# Shaping a minibinder against a bacterial thioesterase

Target thioesterase: MTYSQQFATRWADNDIYGHLNNTIYYAAMDTTINTWLIGEAGFNPITSDPIAYCVSSSCNWVASGAFPDTLRVELGVGRLGTSSITWKLAILRDADDTLLANGEFVHVFVDRANRRPVPIPDALRTQIAADLSS

Starting binder, 66 residues: SEEAVREGERFLRDAAVEFRDLAREGAGQPDIARELFRMAVDGYPEILSREALDRQYAVVDEGQNS

Here is the predicted structure of the unmutated complex.
């Protein structure tokens, strides 16, 4: 994992038992992927073509987080295909480095207008290799 | 152009393998792999013969069987 960002939790993110709702982990991972795409890889969600279409996501929980924890989400790449990318994520409690969850998102790059799979742009492929490969 | 046709053919053969492998990893389920490949083929109409397409669909389908 070679990119990370913080993700603030909110009062409303806890369930009645005082633990983060499972959906918060997915939001943190999805936001981290897109923050890297927009901020580091130059992706514009309004105008870029092709776009990344999510076809699968999963999360395995190891420990519980809770508001007011700050999460640290670490982003890397697993499989890098011609049209698809498997993102690998780890979610930690930032204060003590406790691993809370591991996740995986699979995107297929598609034409914006017709949603047909197309090759990952060369510039993006190069950026992934430079920034996210260990 | 001749180069564009060759690139399209290579892309489709690579996509069949790629989507097969995604299905083997449990990503997107095998049914989604066939749909992804069909959508890729639609982007390159008439690049592959019917026989070649059938072979590539068989490759994609390998992701359903373990």
């Amino acid at each position: 994992m070679t990119y990370s960002q913080q993700f603030a939790t909110r009062w409303a993110d806890n369930d009645i038992y005082g633990h983060l709702n499972n959906t918060i982990y997915y939001a943190a991972m999805d936001t981290t992927i897109n923050t890297w795409l927009i901020g580091e890889a130059g992706f514009n969600p309004i105008t870029s073509d092709p776009i990344a279409y999510c076809v699968s996501s999963s999360c395995n929980w190891v420990a519980s987080g809770a508001f007011p924890d700050t999460l640290r989400v670490e982003l890397g790449v697993g499989r890098l295909g011609t049209s698809s990318i498997t993102w690998k994520l780890a979610i930690l409690r930032d204060a003590d480095d406790t691993l809370l969850a591991n996740g995986e998102f699979v995107h297929v790059f598609v034409d914006r207008a017709n949603r047909r799979p197309v090759p990952i742009p060369d510039a993006l492929r190069t950026q992934i290799a430079a920034d996210l490969s260990s | 152009s001749e180069e564009a046709v060759r690139e399209g053919e290579r892309f489709l053969r690579d996509a069949a393998v790629e989507f097969r492998d995604l299905a083997r990893e449990g990503a997107g389920q095998p049914d989604i792999a066939r749909e992804l490949f069909r959508m890729a083929v639609d982007g390159y109409p008439e690049i592959l013969s019917r026989e070649a397409l059938d072979r590539q669909y068989a490759v994609v389908d390998e992701g359903q069987n373990s």

The site spans part of the target's β-sheet, including Tyr53, Val55, Arg79, Ser84, Val106 and Val108, and two neighbouring loops, Gly81 to Ser83 and Asn114 to Pro119. The binder faces it with helices 1 and 2, and every replacement is made in the binder. Nothing here rests on measurement: structures and outcomes alike are predictions.

## Round 1: Ala52Phe

Ala52Phe scores above the starting design and is kept. Neither side chain has a lasting target contact from this spot on helix 3. Binder Phe19 does gain packing against target Val108, so the benefit may be indirect.

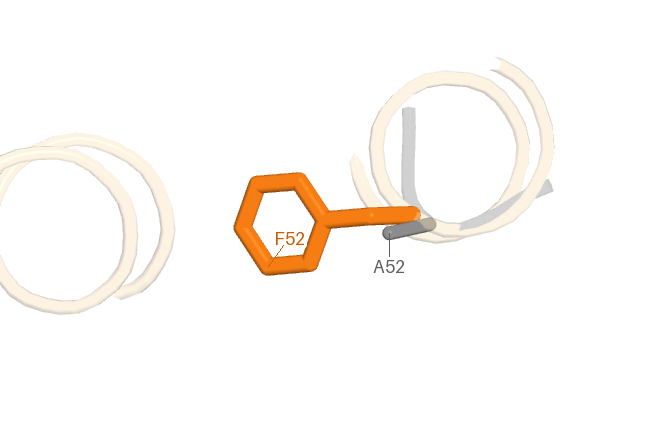
Ala52Phe, with the old side chain gray and the new one orange; target residues, otherwise blue, are too distant to appear. Each close-up shows one of several predicted models, with close polar atoms joined by dashes; the description keeps to bonds found in a majority of the models.

## Round 2: Ile32Leu

With Ile32Leu, the design is expected to be a stronger binder, and the replacement carries forward. Both isomers rest against target Val55 from helix 2. Leucine generally suits a helix better, but the contacts themselves don't explain the gain.

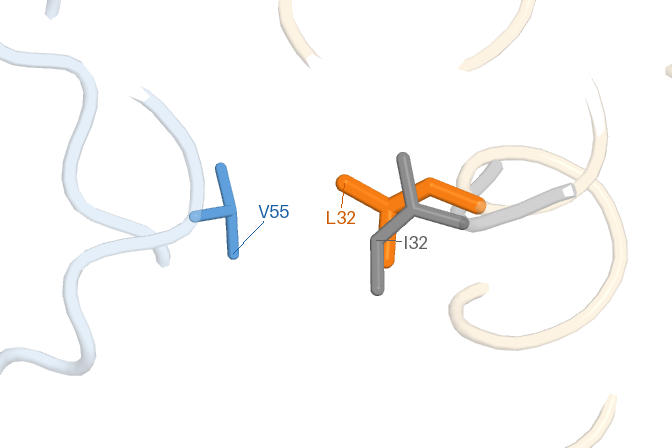
Ile32Leu beside target Val55.

## Round 3: Glu18Leu and Asp42Glu

Together, Glu18Leu and Asp42Glu score far below the best design so far and are dropped. Glu18, on helix 1, normally hydrogen-bonds to the target backbone at Thr82, Ser83 and Ser84, and to both serine side chains. Asp42, on helix 2, touches target Arg116 and hydrogen-bonds to it through its own backbone. The variant has no reliable placement, and this round alone cannot divide the blame.

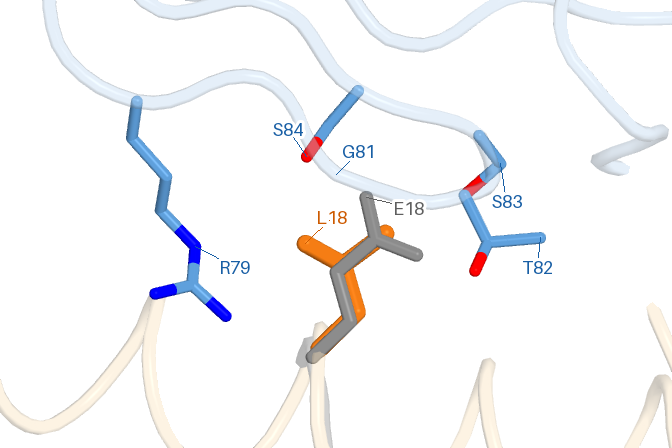
Glu18Leu overlaid on the earlier pose, with target Arg79 and Gly81 to Ser84.

## Round 4: Phe19Ile

Phe19Ile makes the design far less likely to bind, by the model, and is discarded. The ring on helix 1 lies against target Val108 and Pro117. Shorter, β-branched isoleucine probably cannot fill that hydrophobic space, and no convincing bound arrangement emerges.

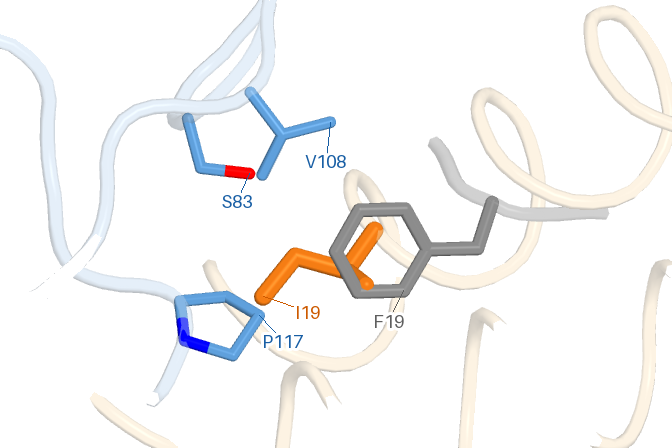
Phe19Ile overlaid on the earlier pose, with target Ser83, Val108 and Pro117.

## Round 5: Glu18Leu

Glu18Leu alone scores far below the best design so far, so glutamate stays. Again the binder cannot be placed with confidence. Leucine's side chain cannot accept hydrogen bonds from target Thr82 to Ser84, which suggests that the carboxylate anchors the binder. This replacement is enough to account for round 3.

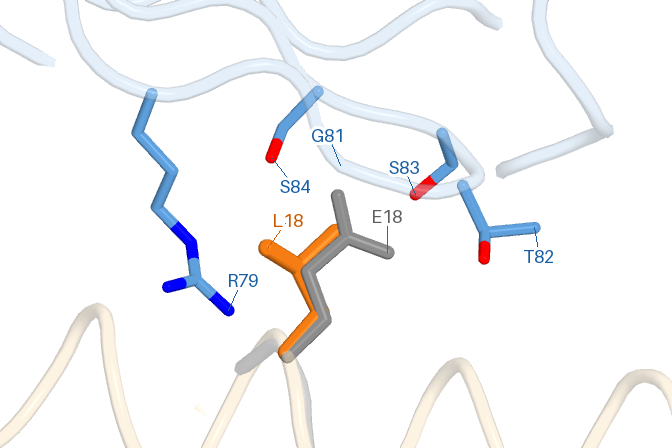
Glu18Leu superimposed on the earlier pose, near target Arg79 and Gly81 to Ser84.

## Round 6: Asp21Glu and Met39Ile

The variant with Asp21Glu and Met39Ile is expected to be a much weaker binder and is set aside. On helix 1, Glu21 loses the salt bridge Asp21 makes with target Arg79. On helix 2, residue 39 shifts from target Arg115 and Arg116 to Arg116 and Pro117. Binder Leu36 also loses its packing with target Pro117, as does binder Asp42 with target Arg116. Either replacement could be responsible.

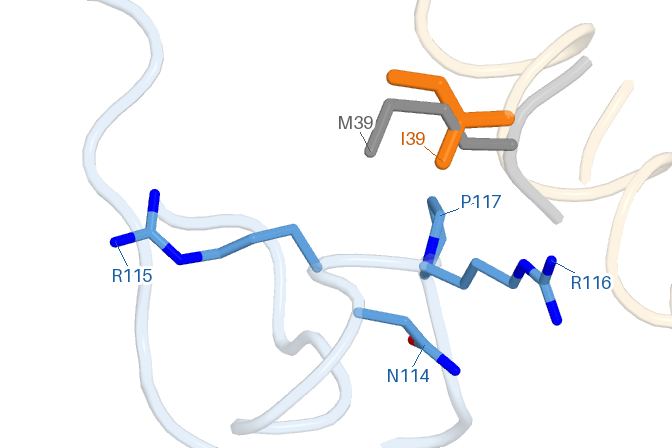
Met39Ile with target Asn114 to Pro117.

## Round 7: Arg50Ser

Arg50Ser scores about level with the best design so far and is not adopted. Neither residue engages the target from helix 3, which may be why losing the charge matters little.

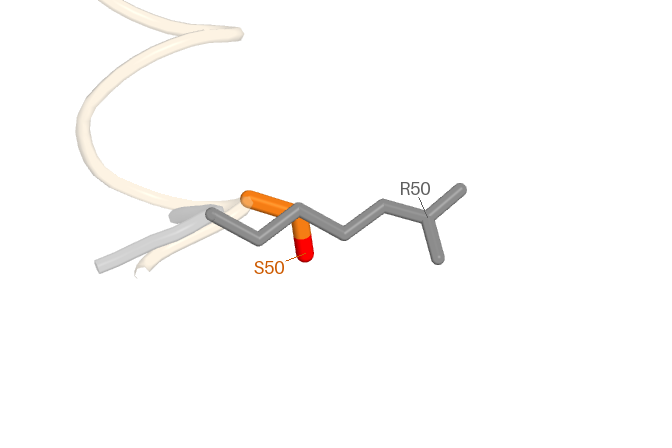
Arg50Ser, with no target residue near enough to draw.

## Round 8: Ala15Leu and Gly28Met

Ala15Leu with Gly28Met scores far above the best design so far, and both are kept. On helix 1, Leu15 grazes target Ser83 and Pro117, where alanine has no steady contact. In the following loop, Met28 settles against target Val55, which glycine only brushes.

Binder Ala27 gains a backbone hydrogen bond to target Ser56, and binder Leu36 reaches target Tyr53. Binder Glu18 gives up its bond to the target's Ser83 side chain and its packing with Ser83 and Ser84. Added hydrophobic coverage plausibly outweighs those losses, though neither replacement can be credited separately.

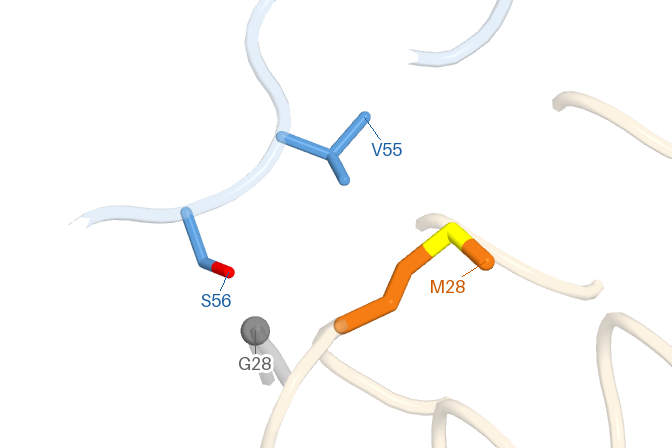
Gly28Met with target Val55 and Ser56.

## Round 9: Asp42Thr

Asp42Thr leaves the design about as likely to bind, by the model, and aspartate stays. Both residues only skim target Arg116, so a negative charge here seems dispensable.

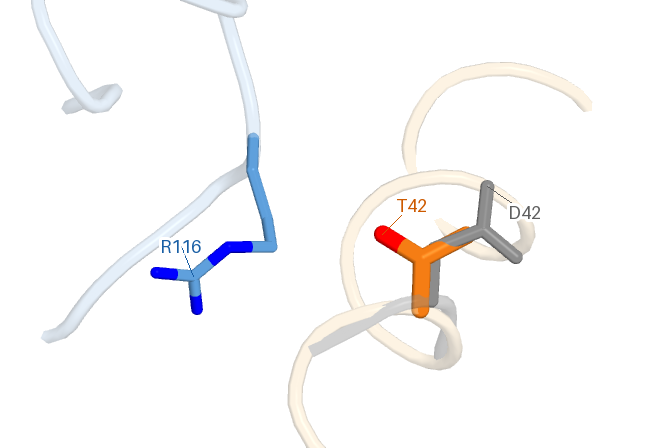
Asp42Thr beside target Arg116.

## Round 10: Phe19Val

Phe19Val is expected to give a weaker binder and is rejected. Valine loses the ring's contacts with target Val108 and Pro117. Binder Leu15 closes onto that proline and binder Glu18 onto target Ser83, apparently without compensating. As with isoleucine, a smaller branched side chain seems a poor substitute.

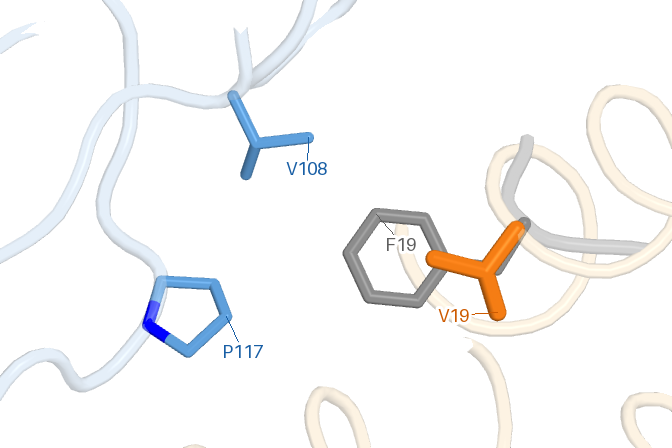
Phe19Val with target Val108 and Pro117.

## Round 11: Phe11Tyr

Phe11Tyr scores about the same as the best design so far and is not retained. The ring on helix 1 still meets target Thr82, Val118 and Pro119, and tyrosine adds hydrogen bonds to target Ser83 and the backbone of Pro117 and Val118. These may merely repay the cost of taking a hydroxyl out of water.

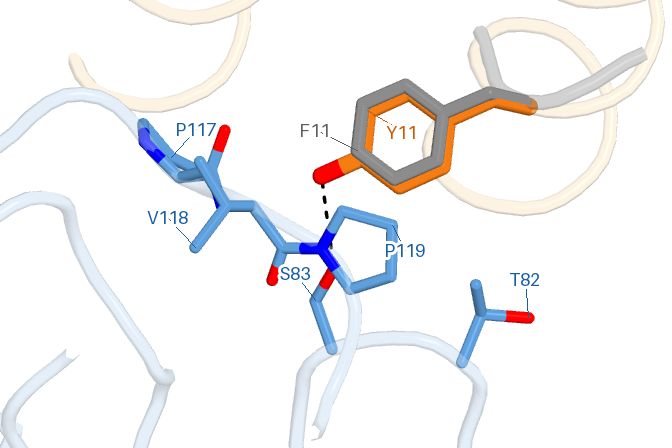
Phe11Tyr with target Thr82, Ser83 and Pro117 to Pro119.

## Round 12: Ala27Ser and Val59Lys

Ala27Ser plus Val59Lys leaves predicted binding essentially unchanged, and neither is kept. In the loop, Ser27 trades the backbone hydrogen bond to target Ser56 for glancing contacts with target Val55, Ser56, Glu104 and Val106. Position 59, on helix 3, stays out of the interface.

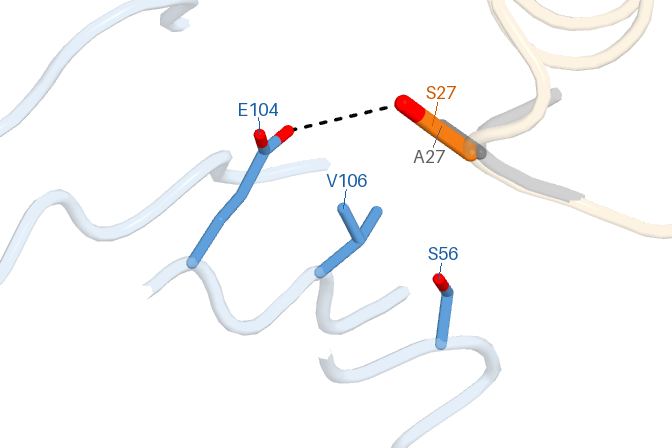
Ala27Ser with target Ser56, Glu104 and Val106.

## Round 13: Asp14Leu and Asp42Gln

Asp14Leu and Asp42Gln together score on a par with the best design so far, which stands. On helix 1, Leu14 makes only faint contact with target Thr82, just as aspartate does. Gln42 lies more fully against target Arg116, with no evident payoff.

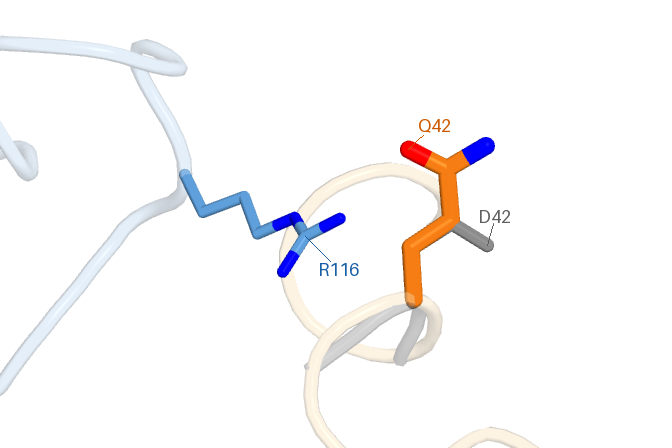
Asp42Gln beside target Arg116.

## Round 14: Phe11Ala and Leu22Phe

By the model, Phe11Ala with Leu22Phe is far less likely to bind, and the pair is dropped. Ala11 loses the packing against target Thr82, Val118 and Pro119. Further along helix 1, Phe22 keeps leucine's contact with target Val106 and adds Arg79 and Ser84. Losing the ring at 11 is a plausible cause, but crowding at 22 cannot be excluded.

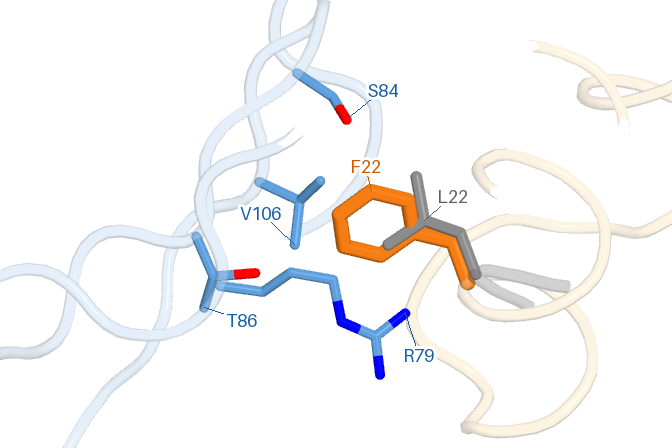
Leu22Phe with target Arg79, Ser84, Thr86 and Val106.

## Round 15: Val5Ile and Asp14Glu

With Val5Ile and Asp14Glu, the design is expected to bind about equally well, and neither carries forward. Position 5, early in helix 1, has no stable target contact either way. The longer Glu14 reaches target Thr82 with a hydrogen bond, which may be worth little in competition with water.

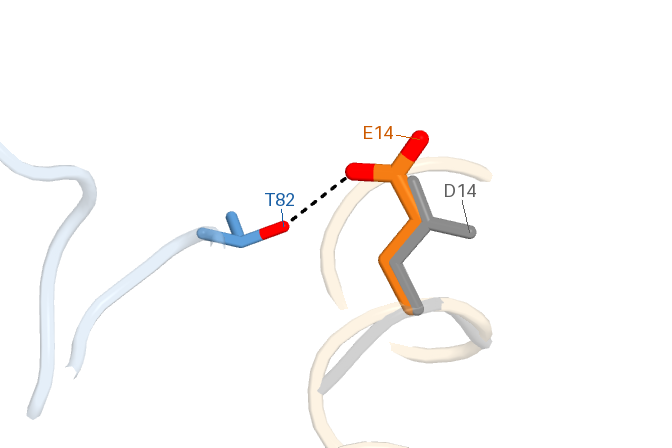
Asp14Glu beside target Thr82.

## Round 16: Met39Tyr

Met39Tyr scores roughly even with the best design so far, so methionine stays. Tyrosine preserves the packing along target Arg115 and Arg116 and adds a backbone hydrogen bond to the latter, while binder Leu15 settles onto target Pro117. The position appears to have room for a ring without needing one.

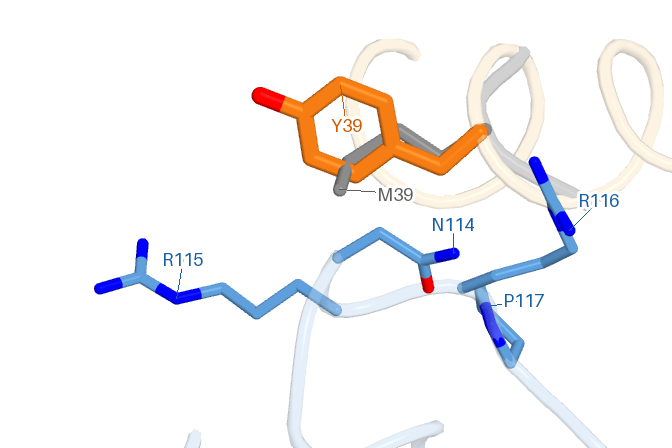
Met39Tyr with target Asn114 to Pro117.

## Round 17: Glu25Lys and Leu36Glu

Glu25Lys combined with Leu36Glu is expected to make a much weaker binder, and both are discarded. On helix 1, Lys25 forfeits the salt bridge to target Arg79 and only grazes target Thr86 and Glu104. On helix 2, Glu36 pairs with target Arg115 but loses leucine's packing against target Tyr53 and Pro117. Reversing a charge near arginine and putting one on a hydrophobic patch could each be costly.

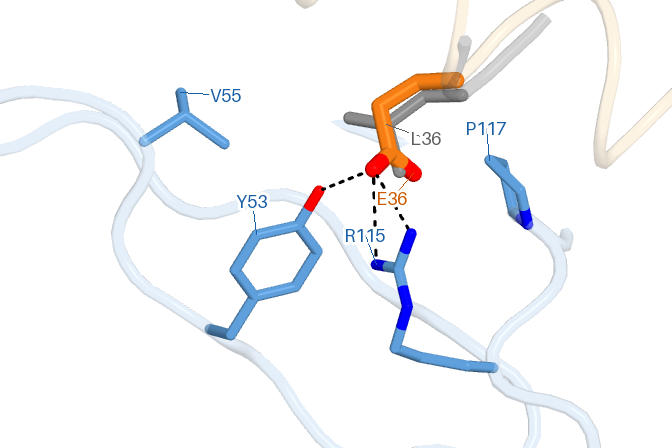
Leu36Glu with target Tyr53, Val55, Arg115 and Pro117.

## Round 18: Ala27Phe and Leu32Ile

Ala27Phe and Leu32Ile score below the best design so far and are not kept. Phe27 lies across target Ser56, Glu104 and Val106 but lacks the backbone hydrogen bond to Ser56. Ile32 loses target Val55, and binder Leu36 loses target Tyr53. This fits round 2's preference for leucine, although the new ring may contribute.

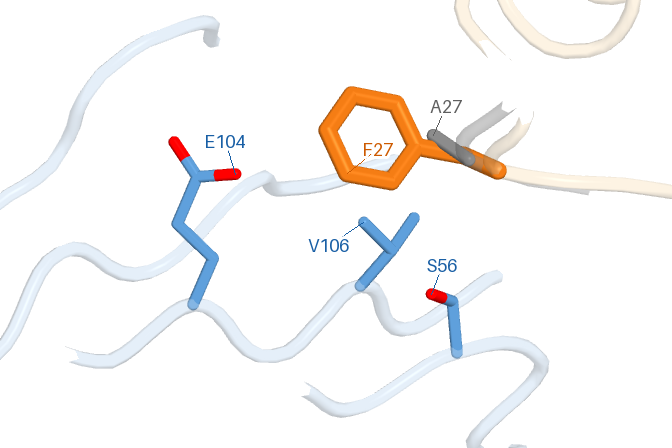
Ala27Phe with target Ser56, Glu104 and Val106.

## Round 19: Ala40Phe

Ala40Phe is far less likely to bind, by the model, so alanine stays. Its methyl group on helix 2 sits against target Pro117. A phenyl ring probably cannot fit there, and the variant finds no dependable binding position.

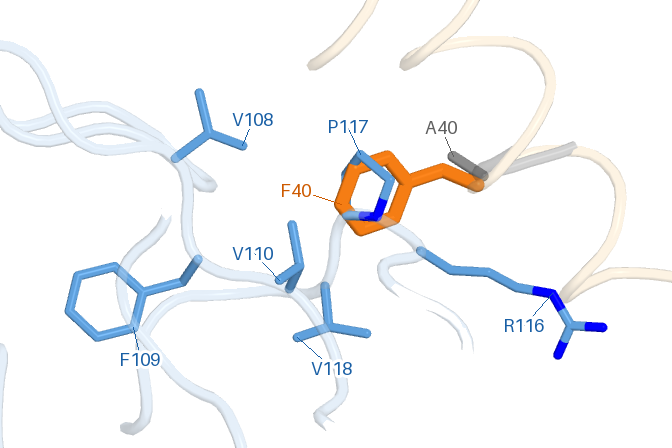
Ala40Phe overlaid on the earlier pose, with target Val108 to Val110 and Arg116 to Val118.

## What this target wants

The best design overall comes from round 8. It carries Ala15Leu, Gly28Met, Ile32Leu and Ala52Phe, scores far above the start, and has a confidently predicted interface.

Final binder: SEEAVREGERFLRDLAVEFRDLAREGAMQPDLARELFRMAVDGYPEILSREFLDRQYAVVDEGQNS

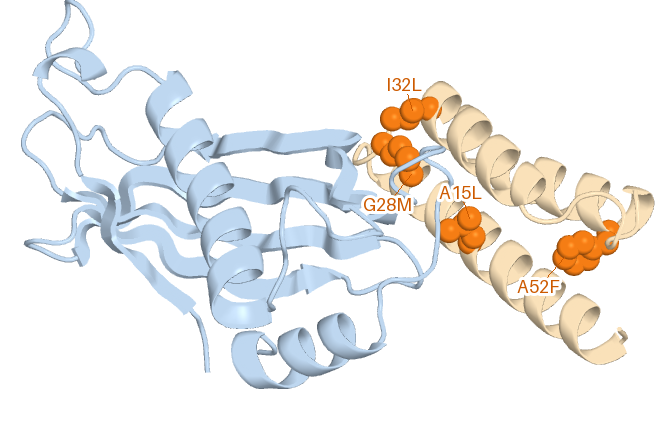
The final complex, with the target pale blue, the binder pale orange and side chains that differ from the start as orange spheres.

The predictions favor a polar anchor surrounded by fitted hydrophobic side chains. The clearest evidence is for binder Glu18, bonding to target Thr82 to Ser84; binder Phe19, covering target Val108 and Pro117; and a small binder Ala40 against that proline. Single replacements also support leucine at 32, beside target Val55, and phenylalanine at 52, outside the interface.

Paired replacements give less certain support to the binder's Leu15, Leu22, Met28 and Leu36, a ring at 11, and acidic residues at 21 and 25 near target Arg79. Methionine or tyrosine serves at 39, while the changes tried at 5, 14, 50 and 59, and threonine or glutamine at 42, make little difference.

The predictions argue against making position 18 hydrophobic, shrinking 19 or putting bulk at 40, and more tentatively against a positive charge at 25 or a negative one at 36. Extra hydrogen bonds alone bring no clear predicted gain.